# Changing a nanobody against a Bacillaceae glutaredoxin family protein

Target, a glutaredoxin family protein from Bacillaceae: MEQVTLFTITSCIDCYKMKQHLKVRNIPFVEVNVMEQPERLKDLIKVAGECQVPFLLKGKEVLFLEDLS

Starting nanobody binder, numbered sequentially: QVQLVESGGGLVQTGDSLRLSCAASGRFSDAYIMGWFRQAPGKERELVAAITWVGRETYYADFAKGRFTISRDNAKNMLYLRMSSLKPEDTAVYYCAAVLFFKDDGKPYMAIYWGQGTQVTVSS

Co-folded model of the target and the binder:
């Protein structure tokens, strides 16, 4: 029952592209703008080191756009 | 160089209050989100409270609501957690965390930085 969560920031073209990709493939997701939702910090601790934005989190698994090809 | 250093932990009695401090150095003046986590022995690290860049939005875990207050002082580069009505189940190592956003070669990145932790022990 793991939710797919897309982590984004404001004014992010790659974030927009990722959202369109997910919508076209009918992959349900919840968007979290990390600049606006401090409660999601609990999910961000699953990411090690520096991480490109946007990224997807499914359970403990971090995925990027290339992982969806 | 970027560092977070927690202080203010210690041994207290049930019902006491305690204030934790987190001093940030380096580029943490740009941290968009800061927060406190805690980890009791044998358990996973859990979010206690988080606060956004200018202190406009806060979050508290259910166990913290009504008892703990998070705040930040951007001028002093400090994050605080004021804990009241402490219980033995609050015993844990408390960690300060900060989320920074930056660009590298035009692409956005985020990173989470951690302090080394401060022990809080609440006796019966």
């Amino acid at each position: 029952m793991e939710q797919v969560t897309l982590f984004t920031i404001t004014s992010c073209i790659d974030c927009y592209k990722m959202k369109q990709h997910l919508k076209v493939r009918n992959i349900p997701f919840v968007e979290v703008n990390v600049m606006e939702q401090p409660e999601r910090l609990k999910d961000l601790i699953k990411v090690a080191g520096e991480c490109q934005v946007p990224f997807l989190l499914k359970g403990k698994e971090v995925l990027f756009l290339e992982d969806l090809s | 160089q970027v560092q977070l250093v927690e202080s203010g932990g210690g041994l207290v009695q049930t019902g006491d209050s305690l204030r934790l401090s987190c001093a940030a150095s380096g580029r943490f003046s740009d941290a968009y989100i800061m927060g406190w986590f805690r980890q009791a022995p044998g358990k996973e690290r859990e979010l206690v409270a988080a606060i956004t860049w200018v202190g406009r939005e806060t979050y508290y875990a259910d166990f913290a609501k009504g008892r703990f207050t998070i705040s930040r002082d951007n001028a002093k580069n400090m994050l605080y957690l004021r804990m009241s009505s402490l219980k033995p189940e609050d015993t844990a190592v408390y960690y300060c965390a900060a989320v920074l956003f930056f660009k590298d070669d035009g692409k956005p990145y985020m990173a989470i930085y951690w302090g080394q932790g401060t022990q809080v022990t609440v006796s019966s």

Everything said here about structures and binding comes from computation rather than measurement.

## Round 1: G35F

Binder G35, in CDR1, grazes target L41. If only improved binding earns a change its place, does G35F qualify?

Prediction: It doesn't; binding goes down, and the starting design remains the template for further changes. F35 rests against target L41, but binder A50 loses target P38 and binder M110 loses target V47. The ring probably crowds the interface.

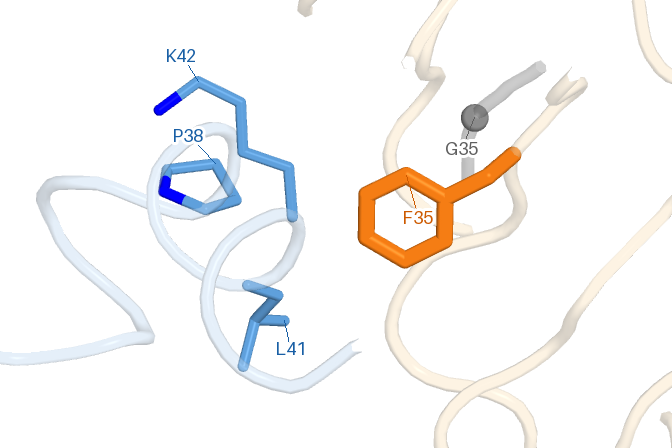
G35F beside target P38, L41 and K42, with the old side chain gray, the new one orange and target residues blue. Each close-up shows one of several predicted models, with close polar atoms joined by dashes; the text follows the consensus of the predictions, so the two can differ.

## Round 2: M110G

In CDR3, binder M110 nestles against target L44, V47 and F55 and forms a backbone hydrogen bond with target C51. Does M110G compromise binding?

Prediction: Yes, severely. The variant has no reliable placement on the target. Glycine could still make the backbone bond, so the missing hydrophobic side chain is the likely cause, perhaps alongside a floppier loop.

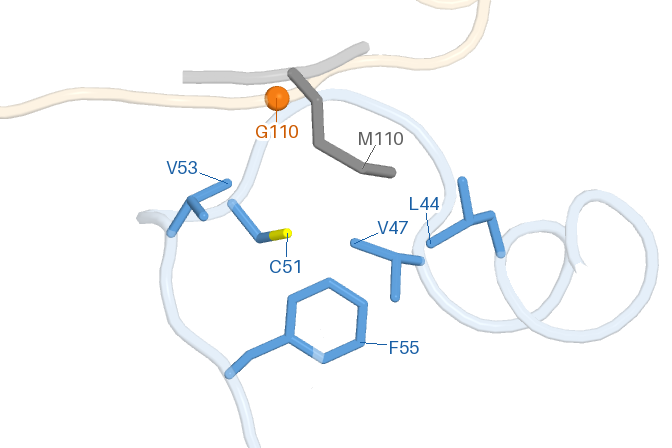
M110G with target L44, V47, C51, V53 and F55.

## Round 3: A50W and A111N

Binder A50 (CDR2) touches target P38, and binder A111 (CDR3) touches target E50. Should A50W with A111N bind worse than the template?

Prediction: No, about the same, and neither change is kept. W50 retains its contact, while N111 adds a hydrogen bond to target E50's backbone. Contacts lost by binder F37, L47 and T52 may offset the gains.

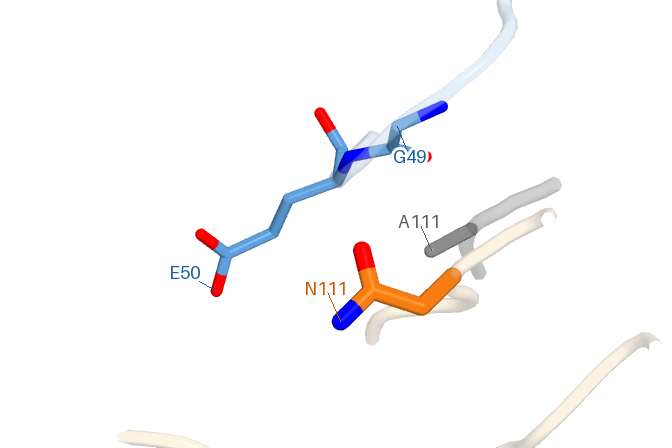
A111N with target G49 and E50.

## Round 4: T52S

Binder T52, in CDR2, lies against target P38. How does T52S affect complex formation?

Prediction: It is essentially unaffected, and the template stands. S52 only brushes target M35 and P38, suggesting that threonine's methyl group contributes little.

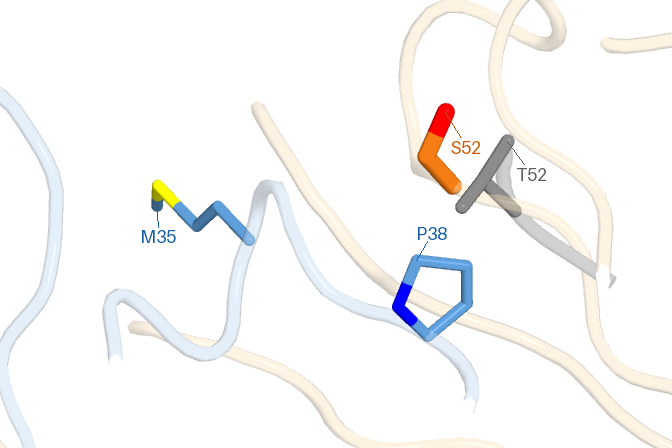
T52S with target M35 and P38.

## Round 5: E57V and K107S

Binder E57 (CDR2) contacts target P38, while binder K107 (CDR3) skims target Q52. Would E57V with K107S destabilise the complex?

Prediction: Yes, it is likely destabilised. No dependable bound structure emerges, so contacts cannot explain the loss. Both changes remove a charge, and either could be responsible.

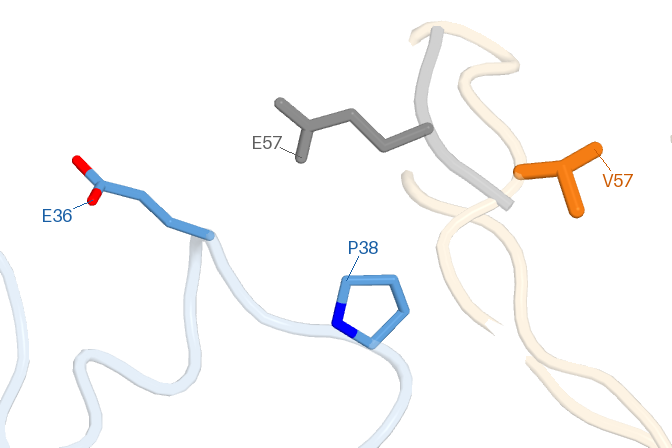
E57V, overlaid on the earlier design's pose, with target E36 and P38.

## Round 6: P108R and Y113N

In CDR3, binder P108 meets target V53 through packing and a backbone hydrogen bond, and binder Y113 just reaches target E50. After P108R and Y113N, does the nanobody bind more or less avidly?

Prediction: Far less avidly, it seems, and its position on the target becomes uncertain. Losing proline's rigidity may unsettle the loop, though Y113N could also contribute.

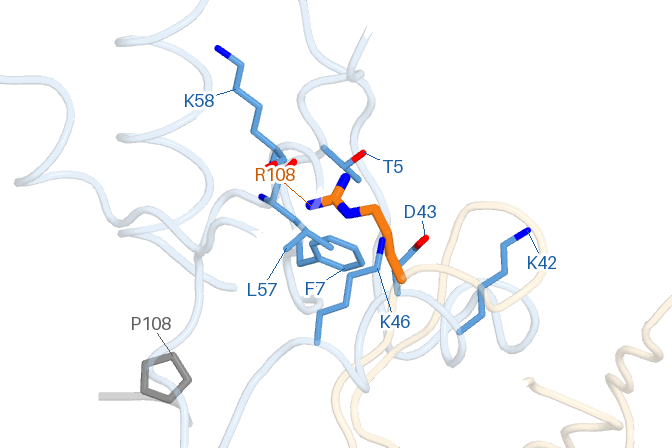
P108R, overlaid on the earlier design's pose, with target T5, F7, K42, D43, K46, L57 and K58.

## Round 7: F102A and Y109P

Also in CDR3, binder F102 leans on target E50, and binder Y109 on target C51 and Q52. Does F102A with Y109P qualify as an improvement?

Prediction: It doesn't; binding is flat. A102 has no steady contact, while P109 sits against target G49, E50 and C51. Binder P108 loses its hold on target V53, but binder F101 gains target L44 and binder I112 gains target A48. The loop appears to find a comparable fit.

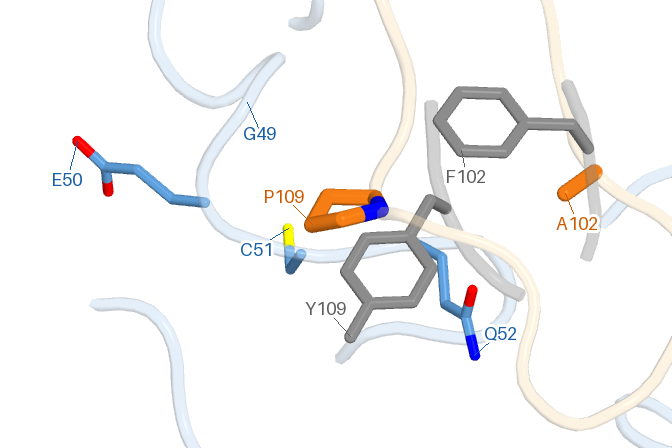
Y109P and F102A with target G49, E50, C51 and Q52, the old binder overlaid on the new pose.

## Round 8: D104R and A111R

Binder D104 has no steady target contact, and binder A111, also in CDR3, touches target E50. Do D104R and A111R compromise binding?

Prediction: They don't; they strengthen it, and this variant becomes the template. R104 forms a salt bridge with target E50, R111 lies against that same glutamate, and binder K107 gains a salt bridge with target D14. A more positive loop plausibly suits these acidic residues, though neither change can be credited alone.

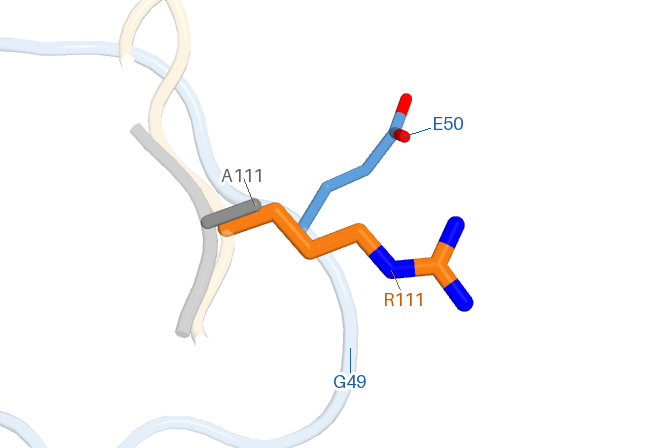
A111R with target G49 and E50.

## Round 9: G35S and M110W

Binder G35 grazes target L41. Binder M110 now contacts target L44, C51, V53 and F55. Should G35S with M110W bind worse than the template?

Prediction: Yes, worse. S35 still hardly reaches target L41, while W110 keeps methionine's contacts and backbone bond and adds target V47. However, binder F37 and L47 lose target K42, and binder E57 loses target P38. Extra bulk at either position may shift the binder.

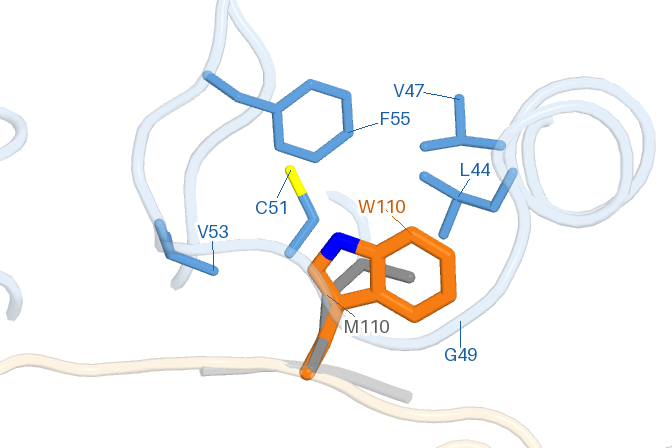
M110W with target L44, V47, G49, C51, V53 and F55.

## Round 10: Y59F

Binder Y59, in CDR2, covers target P38 and E39. What does Y59F do to complex formation?

Prediction: It leaves it about the same, so the change is not kept. F59 covers the same helix residues, suggesting that the hydroxyl is dispensable.

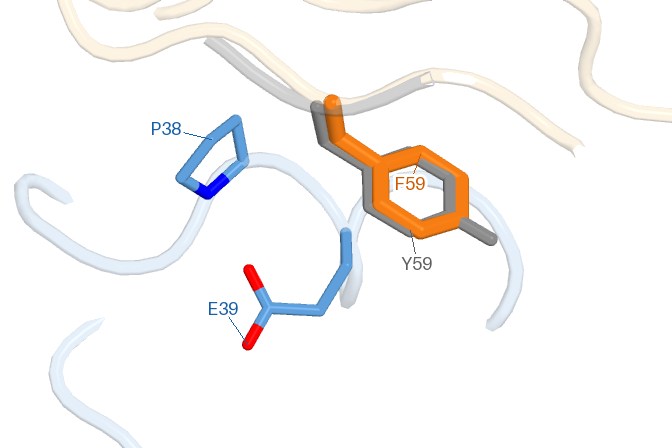
Y59F with target P38 and E39.

## Round 11: Y32H and Y59H

Binder Y32 (CDR1) rests on target M35, and binder Y59 on target P38 and E39. Would you expect Y32H with Y59H to destabilise the complex?

Prediction: No, it is likely stabilised, and both changes enter the template. H32 has no steady contact, and H59 keeps only target P38. Elsewhere, binder E44 forms a salt bridge with target K42, binder R45 meets target I45, and binder V99 meets target L41, while binder F37 and L47 lose contacts. The smaller rings may together let the framework settle differently against the target helix.

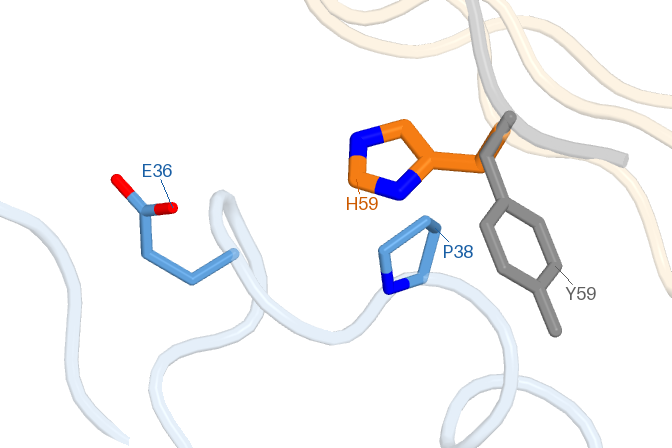
Y59H with target E36 and P38, the old binder overlaid on the new pose.

## Round 12: Y109W and I112R

In CDR3, binder Y109 touches target C51 and Q52, and binder I112 touches target L41 and L44. After Y109W and I112R, is binding more or less avid?

Prediction: Less avid, it seems. W109 adds target E50, and R112 hydrogen bonds to the target backbone at I45, V47 and G49. Those bonds may not repay the loss of hydrophobic packing on the leucines and of binder E44's salt bridge.

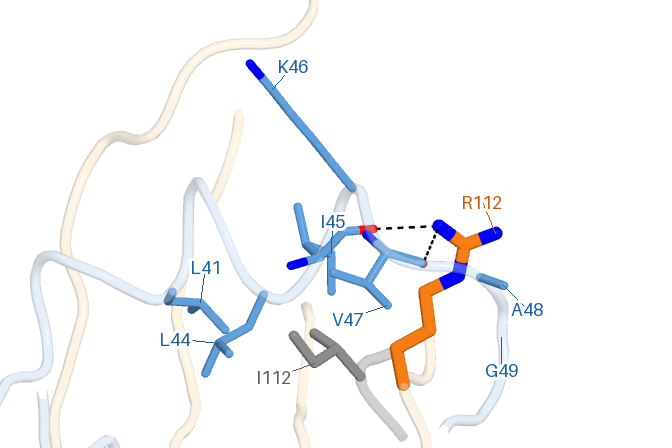
I112R with target L41, L44, I45, V47 and G49.

## Round 13: V54R and F102Y

Binder V54 (CDR2) makes no lasting target contact, and binder F102 leans on target E50. Does V54R with F102Y qualify as a gain in binding?

Prediction: It doesn't; binding falls. R54 finds no partner, while Y102 adds a hydrogen bond to target E50. Binder E44, R45 and L47 lose framework contacts, which may outweigh that bond and new packing by binder I33.

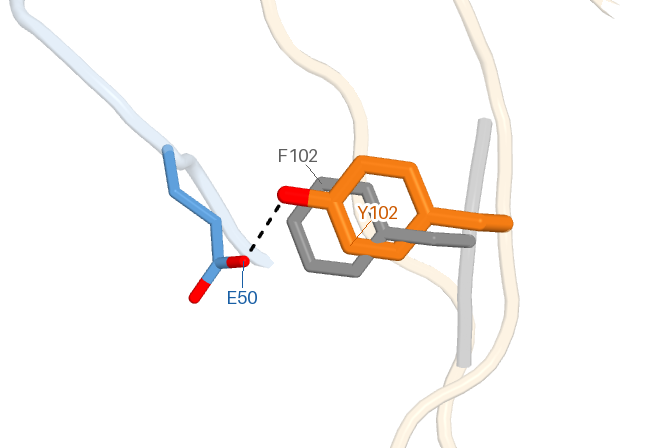
F102Y with target E50.

## Round 14: F102W

The template still has F102 against target E50. Does F102W compromise binding?

Prediction: It doesn't; it strengthens it, and joins the template. W102 stays on target E50, while binder I33, K107 and P108 gain packing on target M35, D14 and I9, respectively. The broader ring may steady CDR3 and improve the fit nearby.

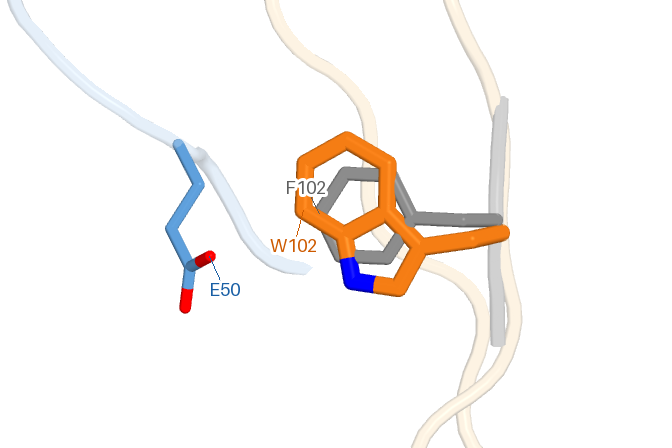
F102W with target E50.

## Round 15: H59V and P108I

Binder H59 touches target P38, and binder P108 touches target I9 and V53. Should H59V with P108I bind worse than the template?

Prediction: Yes, far worse. V59 adds target E39, and I108 keeps proline's contacts and backbone bond, so local contacts do not explain the drop. Binder E44 loses its salt bridge, and binder R45 and K107 lose packing. As in round 6, proline may be shaping the loop, but a second change clouds that inference.

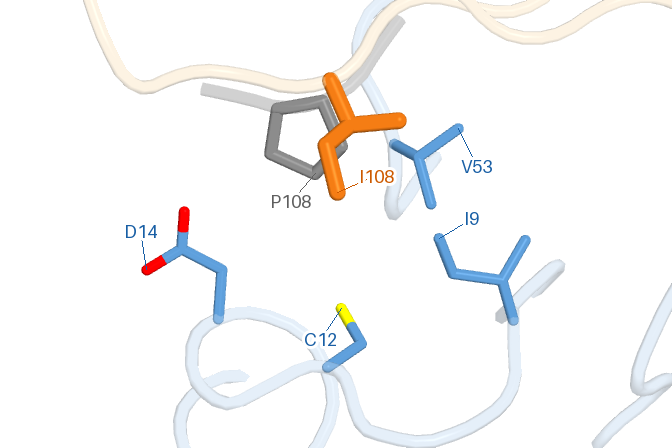
P108I with target I9, C12, D14 and V53.

## Round 16: R56G and F101I

Binder R56 (CDR2) has no steady target partner, whereas binder F101 (CDR3) spans target I9, V34 and M35. How do R56G and F101I affect complex formation?

Prediction: It is about unchanged, and the template stands. G56 remains unengaged, and I101 keeps only target I9. Binder H32 picks up target M35, perhaps compensating for the missing ring.

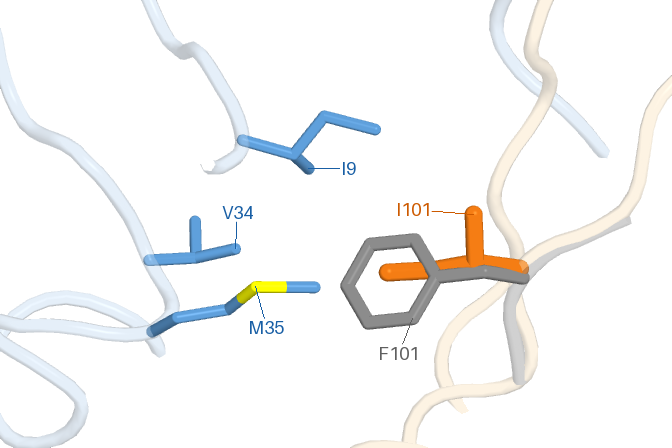
F101I with target I9, V34 and M35.

## Round 17: I33T and V99L

Binder I33 (CDR1) contacts target V34 and M35, and binder V99 (CDR3) contacts target L41. Would I33T with V99L destabilise the complex?

Prediction: Yes, it is likely destabilised. T33 shifts to target P38 and L41, and L99 adds target V34 and L44. Binder E44, R45 and H59 lose their contacts, suggesting that the repacking seats the binder less favourably.

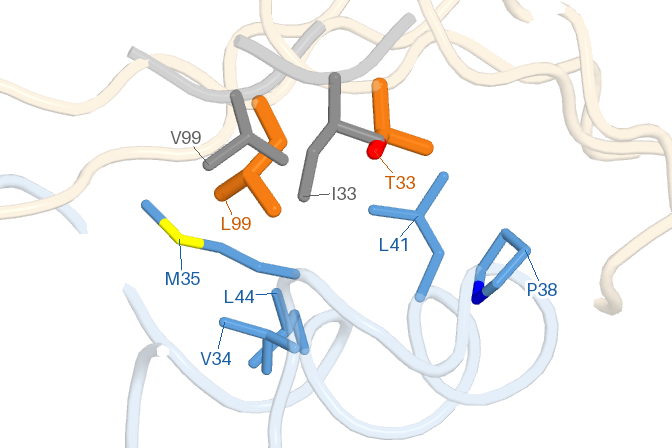
I33T and V99L with target V34, M35, P38, L41 and L44.

## What does this target want from a binder?

The best design carries Y32H, Y59H, F102W, D104R and A111R. It is predicted to bind far better than the start, with a confidently modelled interface.

Final sequence: QVQLVESGGGLVQTGDSLRLSCAASGRFSDAHIMGWFRQAPGKERELVAAITWVGRETHYADFAKGRFTISRDNAKNMLYLRMSSLKPEDTAVYYCAAVLFWKRDGKPYMRIYWGQGTQVTVSS

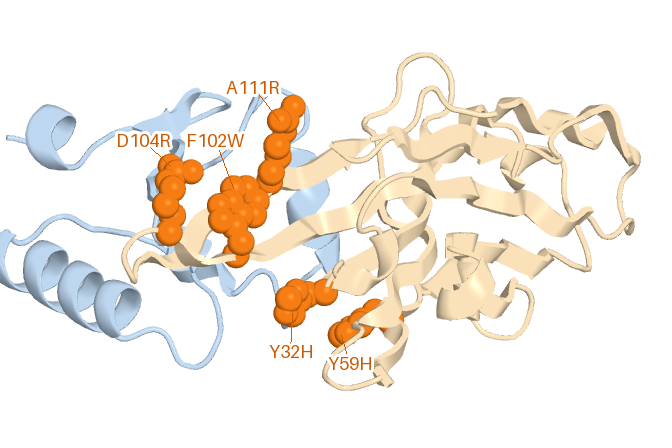
The final complex, with the target pale blue, the binder pale orange and the changed side chains as orange spheres.

The predictions favour a CDR3 that pairs its backbone with target C51 and V53, with methionine at binder position 110 against a hydrophobic patch and probably proline at 108. Near target E50 they favour binder W102 and the arginine pair at 104 and 111, with binder K107 facing target D14.

Around target V34, M35 and L41, they favour hydrophobic binder residues such as I33, F37, V99, F101 and I112. Histidines at binder positions 32 and 59 help as a pair. The accompanying salt bridge from binder E44 to target K42 looks worth protecting, since every later variant with weaker predicted binding loses it.

The predictions argue against phenylalanine at binder position 35 and glycine at 110 and, less certainly, against replacing P108 or putting a charge at 112. Above all, they discourage gaining a local contact at the expense of the framework's fit against the target.